# Antibody variants at the surface of NolR

An arginine stands on a helix of NolR, a nodulation protein from the Rhizobium/Agrobacterium group. The starting antibody Fv surrounds its long, positively charged side chain with acidic and nonpolar residues.

Target sequence: MRIDTDFQEEARLLTLLANEKRLLIASLLLDNELNVGELAKRVGLSQSALSQHLARLREGNIVTTRRDAQTIYYSTMHYGVRKILSTLEEITDRSTKGLKAAS

Starting design: VH: EVQLVQSGAEVKKPGSSVKVSCKASGYTTRPYIMHWVRQAPGQGLEWIGEIISVNDVTKYNQKFKDRATLTVDKSTSTAYMELSSLRSEDTAVYYCARKSLLSAEGMRYVWGQGTLVTVSS VL: DIQMTQSPSSVSASVGDRVTITCKASQSISVSLAWYQQKPGKSPKLLIYKRGNLASGVPSRFSDSGSGTDFTLTISSLQPEDFATYFCQQYLTLPWTFGGGTKVEIK

Predicted structure:
Amino acid sequence: MRIDTDFQEEARLLTLLANEKRLLIASLLLDNELNVGELAKRVGLSQSALSQHLARLREGNIVTTRRDAQTIYYSTMHYGVRKILSTLEEITDRSTKGLKAAS
Amino acid sequence: EVQLVQSGAEVKKPGSSVKVSCKASGYTTRPYIMHWVRQAPGQGLEWIGEIISVNDVTKYNQKFKDRATLTVDKSTSTAYMELSSLRSEDTAVYYCARKSLLSAEGMRYVWGQGTLVTVSS
Amino acid sequence: DIQMTQSPSSVSASVGDRVTITCKASQSISVSLAWYQQKPGKSPKLLIYKRGNLASGVPSRFSDSGSGTDFTLTISSLQPEDFATYFCQQYLTLPWTFGGGTKVEIK
């Protein structure tokens, strides 16, 4: 019985976000619904490299898709992503304030 | 609580360039997205472009693609918008608007006070 | 690009009046619309985004409705500090596009 006593789901979520490109992807998709072409340009990746990252996020239920004719749009409403990004901002802000106080 | 302070008003001749600065004062977070928007006198707002501080990737409104350049100097927490080949139609107040990429609040941009650029012959 | 058409261009109203402003998008933007207030010489101030999300410090007399292409901003009882220009903005796609604005003036 693994589900009740292990960290599998928590570790999976953290692993999915433990990448600079996937953090940027998630941040952009919280605010907007973006197609693959626009997202690739904003993240600075080829469409094939982006598709690999999106596949991981999709398999982890981080992102959702909507099709409009030949175009696939990505977005995220994931609560955990919002909370993790918000927590990372708090940590970064506290570390910066600590550096200012020490100097 | 980040505040954005933009450079002062400028008067320019047609054909010249202007470079408007937007400096974050006080405490800032590292990764952010910066949008630039302008407002001609008595008119609505017009989006110029965006720059992502993490990778310096820019996207421009097609109208400005050949004349606008957005840059970021991370060491001074300052973003720049340069507009070349100025015309009288470019007379406007230019705004920067910034959001932390770590913020979960999608439209919670902090706006600069605006920079009036006047282009006259 | 998504065109935003805002009406009316101006409203003359008295304190206590109900004011309604509309925006139409040239194509569906779902709920990706924001409303701003702007006073002369000041930068835009966010009021509401993503249908019903009031920005911090915005009084409850401000509300919005709509999705898809037709959106409204309502001020239920106009106060002296509400005389300003109001803009809608779509943020579903880039470029950001804005309505032409509605100036709310004292009668």
């Amino acid at each position: 019985m693994r589900i009740d006593t292990d960290f599998q789901e928590e570790a999976r979520l953290l692993t999915l976000l433990a990448n600079e490109k996937r953090l940027l992807i998630a941040s952009l998709l919280l605010d907007n619904e973006l197609n693959v072409g626009e997202l690739a340009k904003r993240v600075g990746l080829s469409q094939s490299a982006l598709s690999q990252h999106l596949a991981r996020l999709r398999e982890g239920n981080i992102v959702t898709t909507r099709r409009d004719a030949q175009t696939i749009y990505y977005s995220t409403m994931h609560y955990g992503v919002r909370k993790i990004l918000s927590t990372l901002e708090e940590i970064t802000d506290r570390s910066t304030k600590g550096l200012k106080a020490a100097s | 609580e980040v505040q954005l302070v933009q450079s002062g008003a400028e008067v320019k001749k047609p054909g010249s360039s202007v470079k408007v600065s937007c400096k974050a004062s006080g405490y800032t977070t590292r990764p952010y997205i910066m949008h630039w928007v302008r407002q001609a006198p008595g008119q609505g707002l017009e989006w110029i472009g965006e720059i992502i501080s993490v990778n310096d990737v820019t996207k421009y409104n097609q109208k400005f693609k050949d004349r606008a350049t957005l840059t970021v100097d991370k060491s001074t927490s300052t973003a720049y918008m340069e507009l070349s080949s100025l015309r009288s139609e470019d007379t406007a107040v230019y705004y920067c608007a910034r959001k932390s990429l770590l913020s979960a609040e999608g439209m919670r941009y902090v706006w600069g006070q605006g920079t009036l650029v006047t282009v006259s012959s | 690009d998504i065109q935003m058409t805002q009406s009316p261009s101006s409203v003359s109203a008295s304190v206590g009046d109900r004011v309604t402003i509309t925006c139409k998008a040239s194509q569906s933007i779902s709920v990706s619309l924001a409303w701003y207030q702007q006073k002369p010489g000041k930068s835009p101030k966010l009021l509401i985004y993503k249908r019903g999300n009031l920005a911090s410090g915005v009084p409850s007399r401000f509300s919005d409705s709509g999705s898809g292409t037709d959106f409204t901003l309502t001020i239920s009882s106009l106060q002296p500090e509400d005389f300003a220009t109001y803009f809608c903005q779509q943020y579903l796609t880039l470029p950001w596009t804005f309505g032409g604005g509605t100036k709310v003036e004292i009668k």

All structures and effects on binding here are computed, from a model's assessment of the interface, rather than measured. H: and L: mark the antibody's heavy and light chains, target residues have no prefix, and numbering is sequential along each chain. Each variant is compared with the template, the best design so far, and its mutations are kept only if it improves on it.

## H:p.Thr29Ser + H:p.Leu102Phe

What consequence does H:p.Thr29Ser + H:p.Leu102Phe have for binding to NolR?

Result: Predicted binding becomes weaker. In CDR-H3, H:Leu102 rests against the target's helical Leu88 and Glu89. Phenylalanine keeps Glu89 but exchanges Leu88 for Ser27. Neither residue at H:29 makes a lasting contact, so the ring is the likelier cause.

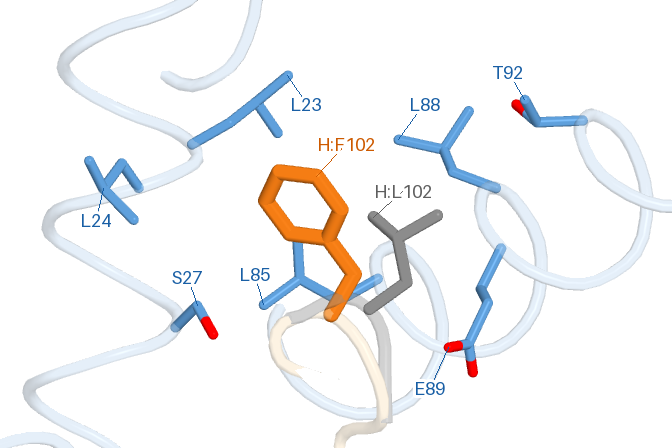
H:p.Leu102Phe, with the old side chain gray, the new one orange, and target residues including Ser27, Leu88 and Glu89 blue. In every panel, a dashed line is a polar contact in that particular model; the text goes by what most predictions agree on, which may be fewer bonds.

## H:p.Leu102Lys + L:p.Lys50Phe

Could H:p.Leu102Lys + L:p.Lys50Phe weaken the interaction?

Result: Yes, it is predicted to. H:Lys102 only skims the helix where leucine nestled, suggesting that charge suits this partly nonpolar patch poorly. In CDR-L2, L:Phe50 removes a positive charge near Arg82 and meets Asp31, Asn32 and Met77. The antibody also shifts, breaking the H:Lys99 salt bridge to Asp31 and the H:Ser100 hydrogen bond to Glu89.

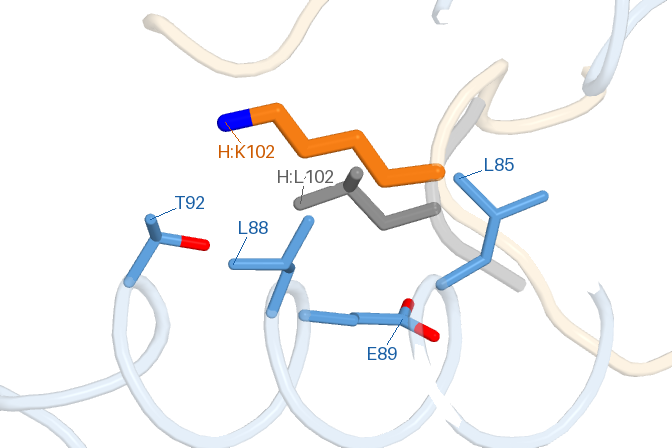
H:p.Leu102Lys beside target Leu85, Leu88, Glu89 and Thr92.

## H:p.Ile33Val + H:p.Glu50Lys

Is it true that H:p.Ile33Val + H:p.Glu50Lys would leave binding unaffected?

Result: No, predicted binding drops sharply, and the model cannot place the antibody reliably. In the template, H:Glu50 of CDR-H2 forms a salt bridge with Arg42, which H:Ile33 only grazes. Turning that attraction into repulsion probably matters more than shortening the isoleucine.

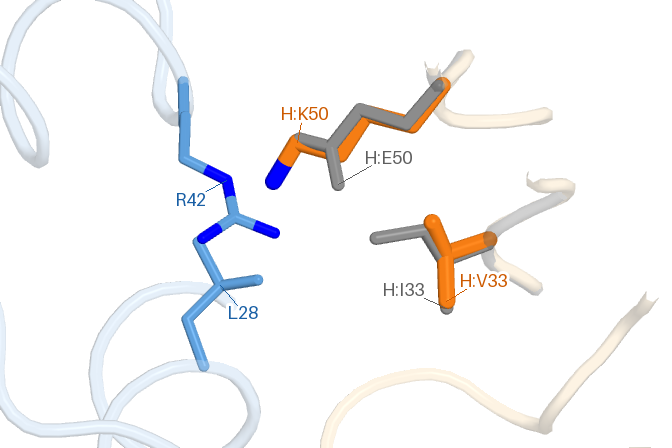
H:p.Glu50Lys and H:p.Ile33Val, overlaid on the template's pose near target Leu28 and Arg42.

## H:p.Met34Gly + L:p.Ser32Tyr

What does H:p.Met34Gly + L:p.Ser32Tyr do to binding?

Result: Modelled binding becomes stronger, and this variant becomes the template. In CDR-L1, L:Ser32 has no stable partner, whereas the longer tyrosine lies against Asn32. That may outweigh the lost contact between H:Ala104 and Arg82. H:34 has no regular target contact either way, though glycine could act indirectly.

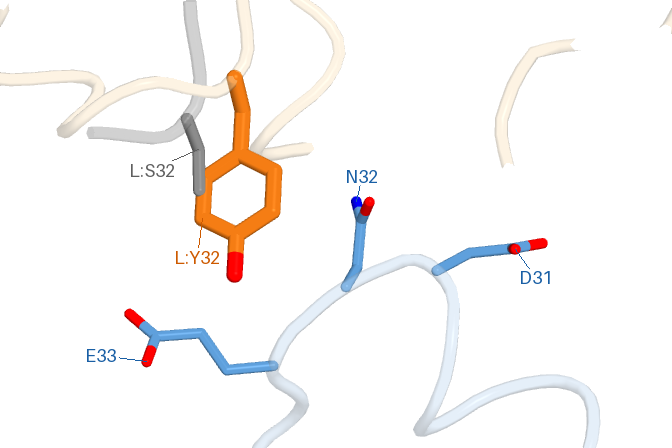
L:p.Ser32Tyr beside target Asp31, Asn32 and Glu33.

## H:p.Ser103Gln + H:p.Gly106Lys

Could H:p.Ser103Gln + H:p.Gly106Lys loosen the interaction?

Result: Yes, weaker binding is expected. Glutamine turns a faint contact between H:103 and Glu89 into a hydrogen bond, but H:Lys106, like glycine, only brushes Asp31 despite their opposite charges. The backbone of L:Leu92 loses its hydrogen bond to Asn32, which may offset the gain.

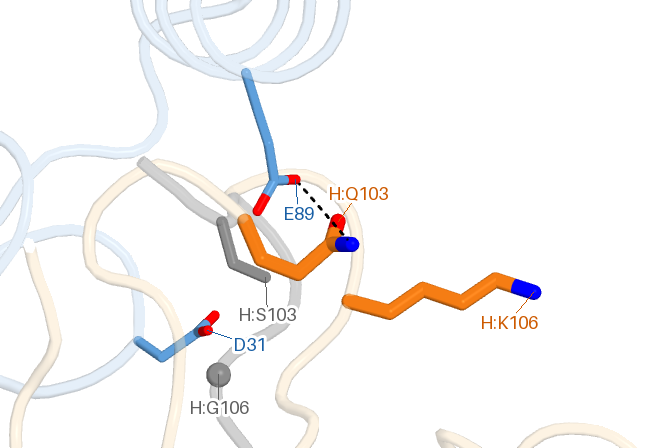
H:p.Ser103Gln and H:p.Gly106Lys with target Asp31 and Glu89.

## H:p.Ile33Pro + H:p.Glu105Arg + L:p.Leu94Trp

Would H:p.Ile33Pro + H:p.Glu105Arg + L:p.Leu94Trp leave binding as it is?

Result: No, computed binding falls steeply, with no dependable bound arrangement. In the template, L:Leu94 leans on Arg42, while H:Ile33 and H:Glu105 lightly touch Leu28 and Asp31, respectively. Tryptophan could crowd Arg42, proline could distort CDR-H1, or the charge reversal could disturb CDR-H3.

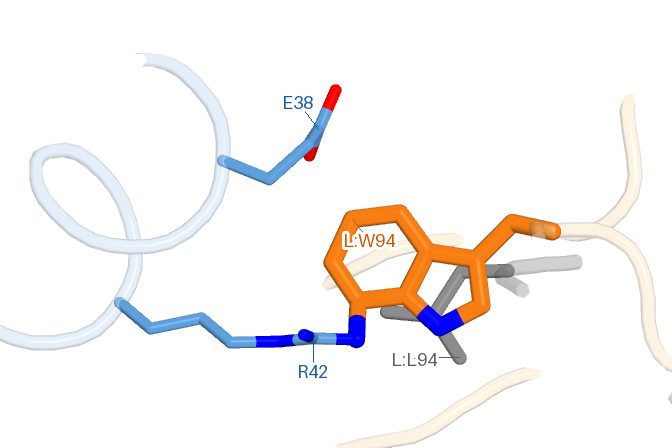
L:p.Leu94Trp near target Glu38 and Arg42.

## H:p.Leu102Phe

What consequence does H:p.Leu102Phe have on its own?

Result: Predicted binding becomes weaker. The ring contacts Leu85 and Glu89 where leucine contacts Leu88 and Glu89. H:Ala104 regains Arg82, but L:Tyr91 and L:Leu92 lose their backbone hydrogen bonds to Asn32. Phenylalanine apparently seats differently, with effects that reach the light chain.

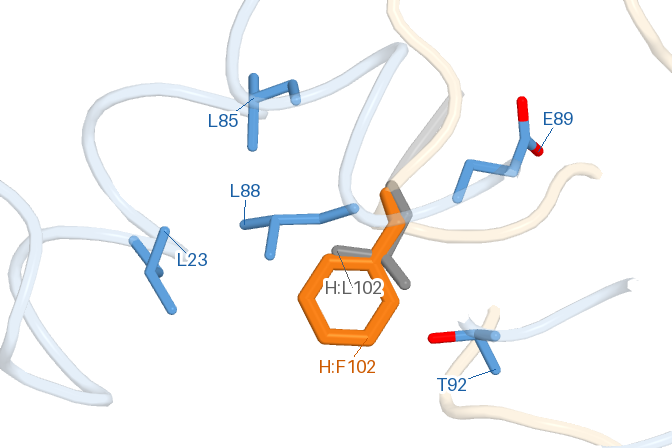
H:p.Leu102Phe among target Leu85, Leu88 and Glu89.

## H:p.Leu102Phe + L:p.Tyr32Ser + L:p.Thr93Gly

Could H:p.Leu102Phe + L:p.Tyr32Ser + L:p.Thr93Gly weaken the interaction?

Result: Yes, the predicted loss is large. H:Phe102 keeps leucine's partners and adds Leu85, but L:Ser32 gives up tyrosine's contact with Asn32. In CDR-L3, L:Gly93 just reaches Asn32, where threonine has no stable partner. Glycine may loosen that loop, although the contacts alone do not explain so large a drop.

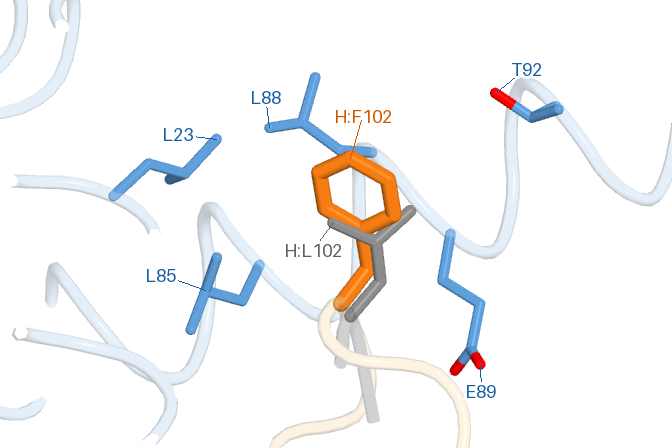
H:p.Leu102Phe with target Leu23, Leu85, Leu88 and Glu89.

## H:p.Gly106Ala + L:p.Tyr32Phe + L:p.Tyr91Phe

Is it true that H:p.Gly106Ala + L:p.Tyr32Phe + L:p.Tyr91Phe would leave binding unaffected?

Result: Yes, predicted binding is essentially unaffected, and the template stays. L:Phe32 retains Asn32 and adds Glu33, suggesting that the ring can serve without its hydroxyl. H:Ala106 remains marginal at Asp31. The backbone bonds from L:91 and L:92 to Asn32 disappear while H:Ala104 regains Arg82, so gains and losses may cancel.

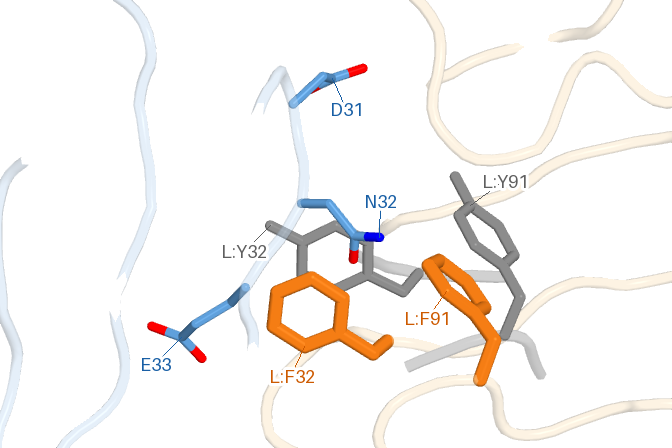
L:p.Tyr32Phe and L:p.Tyr91Phe beside target Asp31, Asn32 and Glu33.

## H:p.Leu102Phe + L:p.Tyr32Ser

How does H:p.Leu102Phe + L:p.Tyr32Ser affect binding?

Result: Modelled binding becomes weaker. H:Phe102 trades Leu88 for Leu85, and Asn32 loses both the L:Tyr32 ring and its hydrogen bonds to the CDR-L3 backbone. H:Val57 also leaves Arg42. Since phenylalanine alone is unfavorable, the serine's share is uncertain.

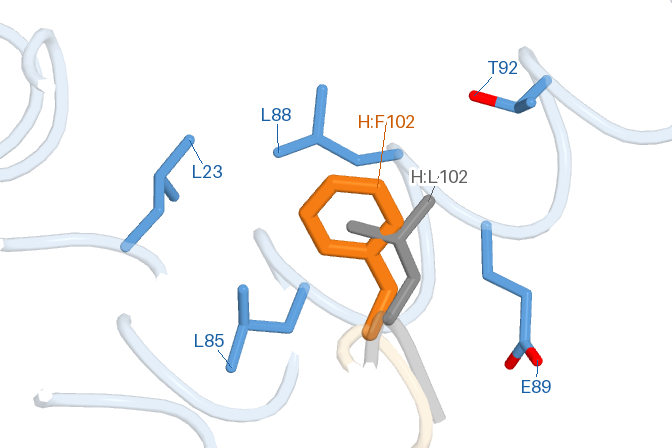
H:p.Leu102Phe near target Leu85, Leu88, Glu89 and Thr92.

## H:p.Arg30Lys + H:p.Gly106Asp + L:p.Leu92Ile

Might H:p.Arg30Lys + H:p.Gly106Asp + L:p.Leu92Ile weaken the interaction?

Result: Yes, it is expected to. In CDR-H1, H:Lys30 gives up arginine's contact with Thr92 but keeps the Asp93 salt bridge and adds another to Glu89. However, H:Asp106 puts negative charge beside Asp31, and L:Ile92 loses leucine's Asn32 backbone bond and Glu33 contact. Trouble at this target loop plausibly outweighs the new bridge.

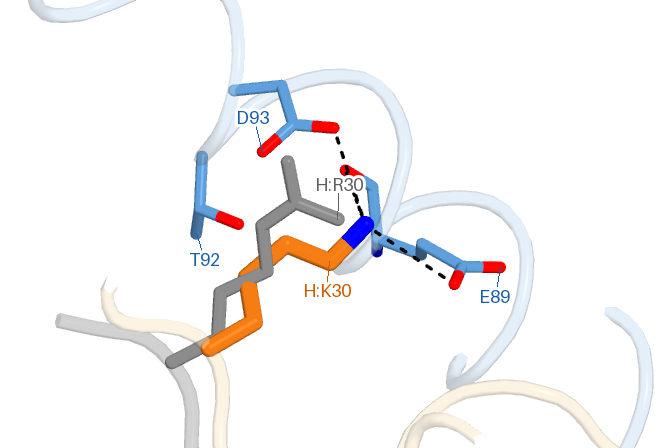
H:p.Arg30Lys with target Glu89, Thr92 and Asp93.

## H:p.Leu101Thr

Would binding be unaffected by H:p.Leu101Thr?

Result: No, predicted binding drops. H:Leu101 in CDR-H3 fits against the helical Leu24 and Ser27. Threonine preserves the Leu24 contact and the backbone hydrogen bond to Ser27, but loses the close fit against that serine. The shorter, more polar side chain probably fills the space less well.

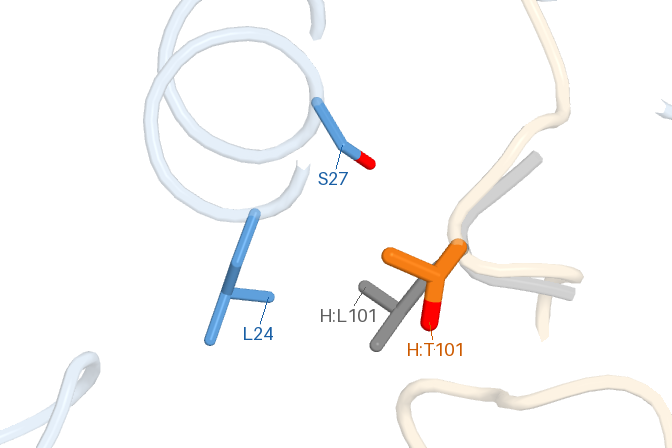
H:p.Leu101Thr beside target Leu24 and Ser27.

## H:p.Ser103Arg + H:p.Arg108Ser + L:p.Tyr91Ala

What consequence does H:p.Ser103Arg + H:p.Arg108Ser + L:p.Tyr91Ala have for binding?

Result: Essentially none is predicted, so the template stays. H:Arg103 turns a glancing contact with Glu89 into a salt bridge, while H:Ser108 loses a faint touch on the same residue. With alanine at L:91, the CDR-L3 backbone bonds to Asn32 vanish, perhaps cancelling the gain.

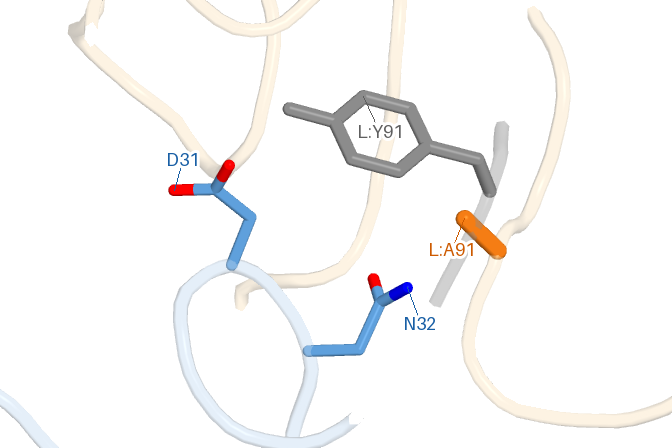
L:p.Tyr91Ala near target Asp31 and Asn32.

## H:p.Ile52Lys + H:p.Ser103Asn

Could H:p.Ile52Lys + H:p.Ser103Asn weaken the interaction?

Result: Yes, computed binding is far weaker, and the antibody's placement becomes uncertain. H:Ile52 in CDR-H2 lies against Leu24 and Arg42, so lysine would bring positive charge to a nonpolar spot beside an arginine. That seems likelier to matter than replacing H:Ser103, which hardly reaches Glu89.

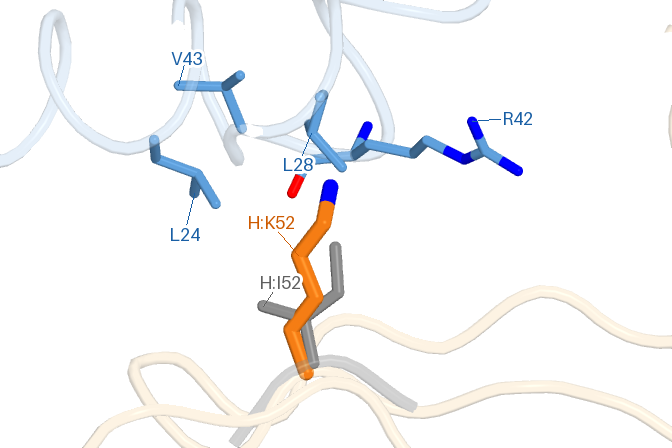
H:p.Ile52Lys, overlaid on the template's pose near target Leu24, Leu28, Arg42 and Val43.

## H:p.Leu102Tyr + L:p.Ser30Asn + L:p.Tyr32Ser

Is it true that H:p.Leu102Tyr + L:p.Ser30Asn + L:p.Tyr32Ser would leave binding unaffected?

Result: No, predicted binding rises, making this the template. H:Tyr102 covers Leu85 as well as Leu88 and Glu89. L:Asn30 reaches Arg66 on a target strand, where serine has no lasting contact. L:Ser32 gives up Asn32 and only grazes Glu33.

Meanwhile, Asp31 exchanges its salt bridge with H:Lys99 for hydrogen bonds to the H:Gly106 backbone and the framework residue L:Tyr49. The benefit may come from this wider rearrangement, and no single mutation can be credited.

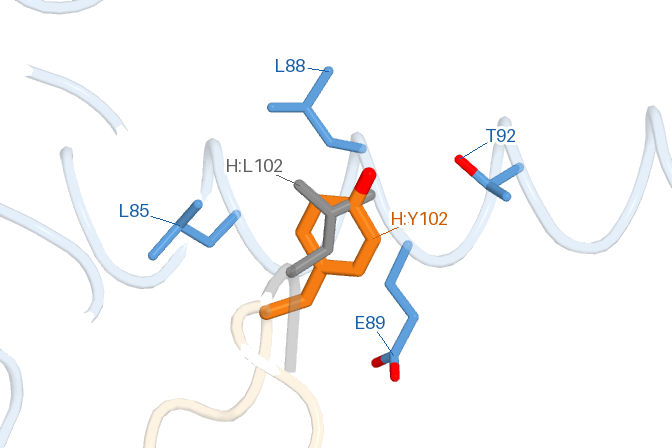
H:p.Leu102Tyr beside target Leu85, Leu88, Glu89 and Thr92.

## H:p.Pro31Lys

What does H:p.Pro31Lys do to binding?

Result: Modelled binding becomes stronger, and the mutation joins the template. Neither residue at this CDR-H1 position holds a target contact, and neighboring H:Arg30 loses its salt bridges to Glu89 and Asp93. The contacts do not explain the gain. Removing proline may relax the loop, or lysine may attract the acidic helix from a distance.

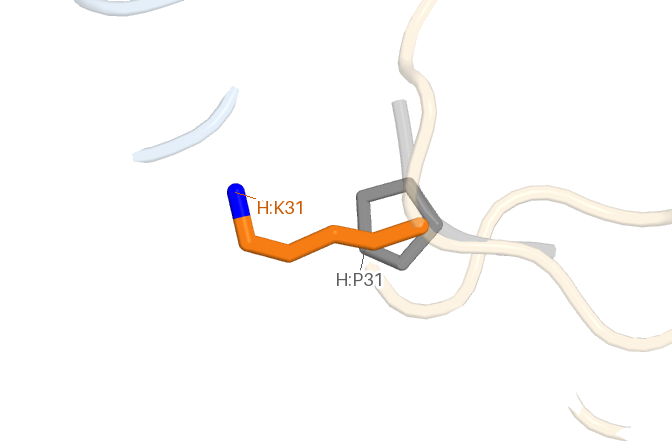
H:p.Pro31Lys, with no target residue close enough to be drawn.

## H:p.Tyr102Phe + L:p.Asn30Ser + L:p.Leu92Phe

Could H:p.Tyr102Phe + L:p.Asn30Ser + L:p.Leu92Phe weaken the interaction?

Result: Yes, a large loss is predicted. H:Phe102 keeps tyrosine's partners, and L:Phe92 retains Glu33 and Tyr73 while adding a backbone bond to Asn32. L:Ser30, however, loses asparagine's hydrogen bond to Glu33 and contact with Arg66. Asp31 also returns to H:Lys99, leaving H:Gly106 and L:Tyr49. These polar changes may explain the drop, but the mutations' shares cannot be separated.

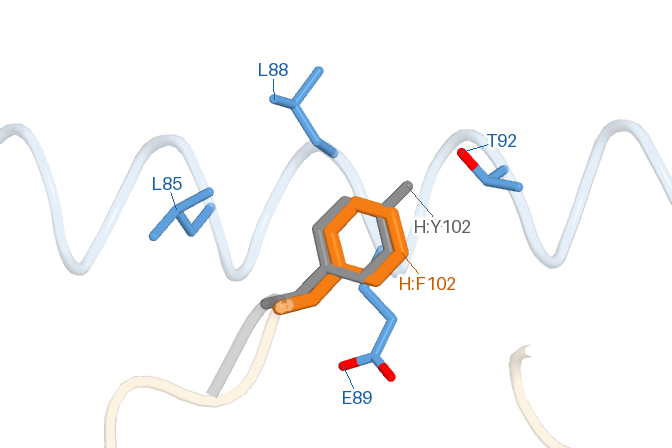
H:p.Tyr102Phe with target Leu85, Leu88, Glu89 and Thr92.

## What NolR wants from a binder

The best design carries H:p.Pro31Lys + H:p.Met34Gly + H:p.Leu102Tyr + L:p.Ser30Asn, and its predicted binding is far better than that of the start.

Final design: VH: EVQLVQSGAEVKKPGSSVKVSCKASGYTTRKYIGHWVRQAPGQGLEWIGEIISVNDVTKYNQKFKDRATLTVDKSTSTAYMELSSLRSEDTAVYYCARKSLYSAEGMRYVWGQGTLVTVSS VL: DIQMTQSPSSVSASVGDRVTITCKASQSINVSLAWYQQKPGKSPKLLIYKRGNLASGVPSRFSDSGSGTDFTLTISSLQPEDFATYFCQQYLTLPWTFGGGTKVEIK

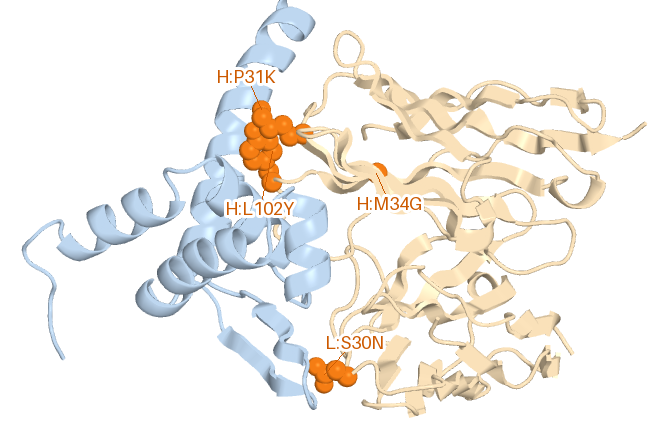
The final complex, with the target pale blue, the binder pale orange and side chains that differ from the start as orange spheres.

Around Arg42, the predictions favor an acid at H:50, flanked by aliphatic side chains at H:52, H:57 and L:94. In CDR-H3, they favor leucine over threonine at H:101, against Leu24 and Ser27. At H:102, facing Leu88 and Glu89, they favor leucine or, alongside L:Asn30 and L:Ser32, tyrosine.

Along the target loop from Asp31 to Glu33, the favored design offers hydrogen bonds from L:Asn30, L:Tyr49 and the H:Gly106 backbone, with L:Leu92 covering Glu33 and Tyr73. Lysine is also preferred to proline at H:31, without any direct contact.

The predictions argue against phenylalanine at H:102. From combined mutations only, they also discourage lysine at H:50, H:52 or H:102, charged side chains at H:106, and tryptophan at L:94. Extra bonds to Glu89 bring no predicted gain in variants that also lose their hydrogen bonding at Asn32 from L:92.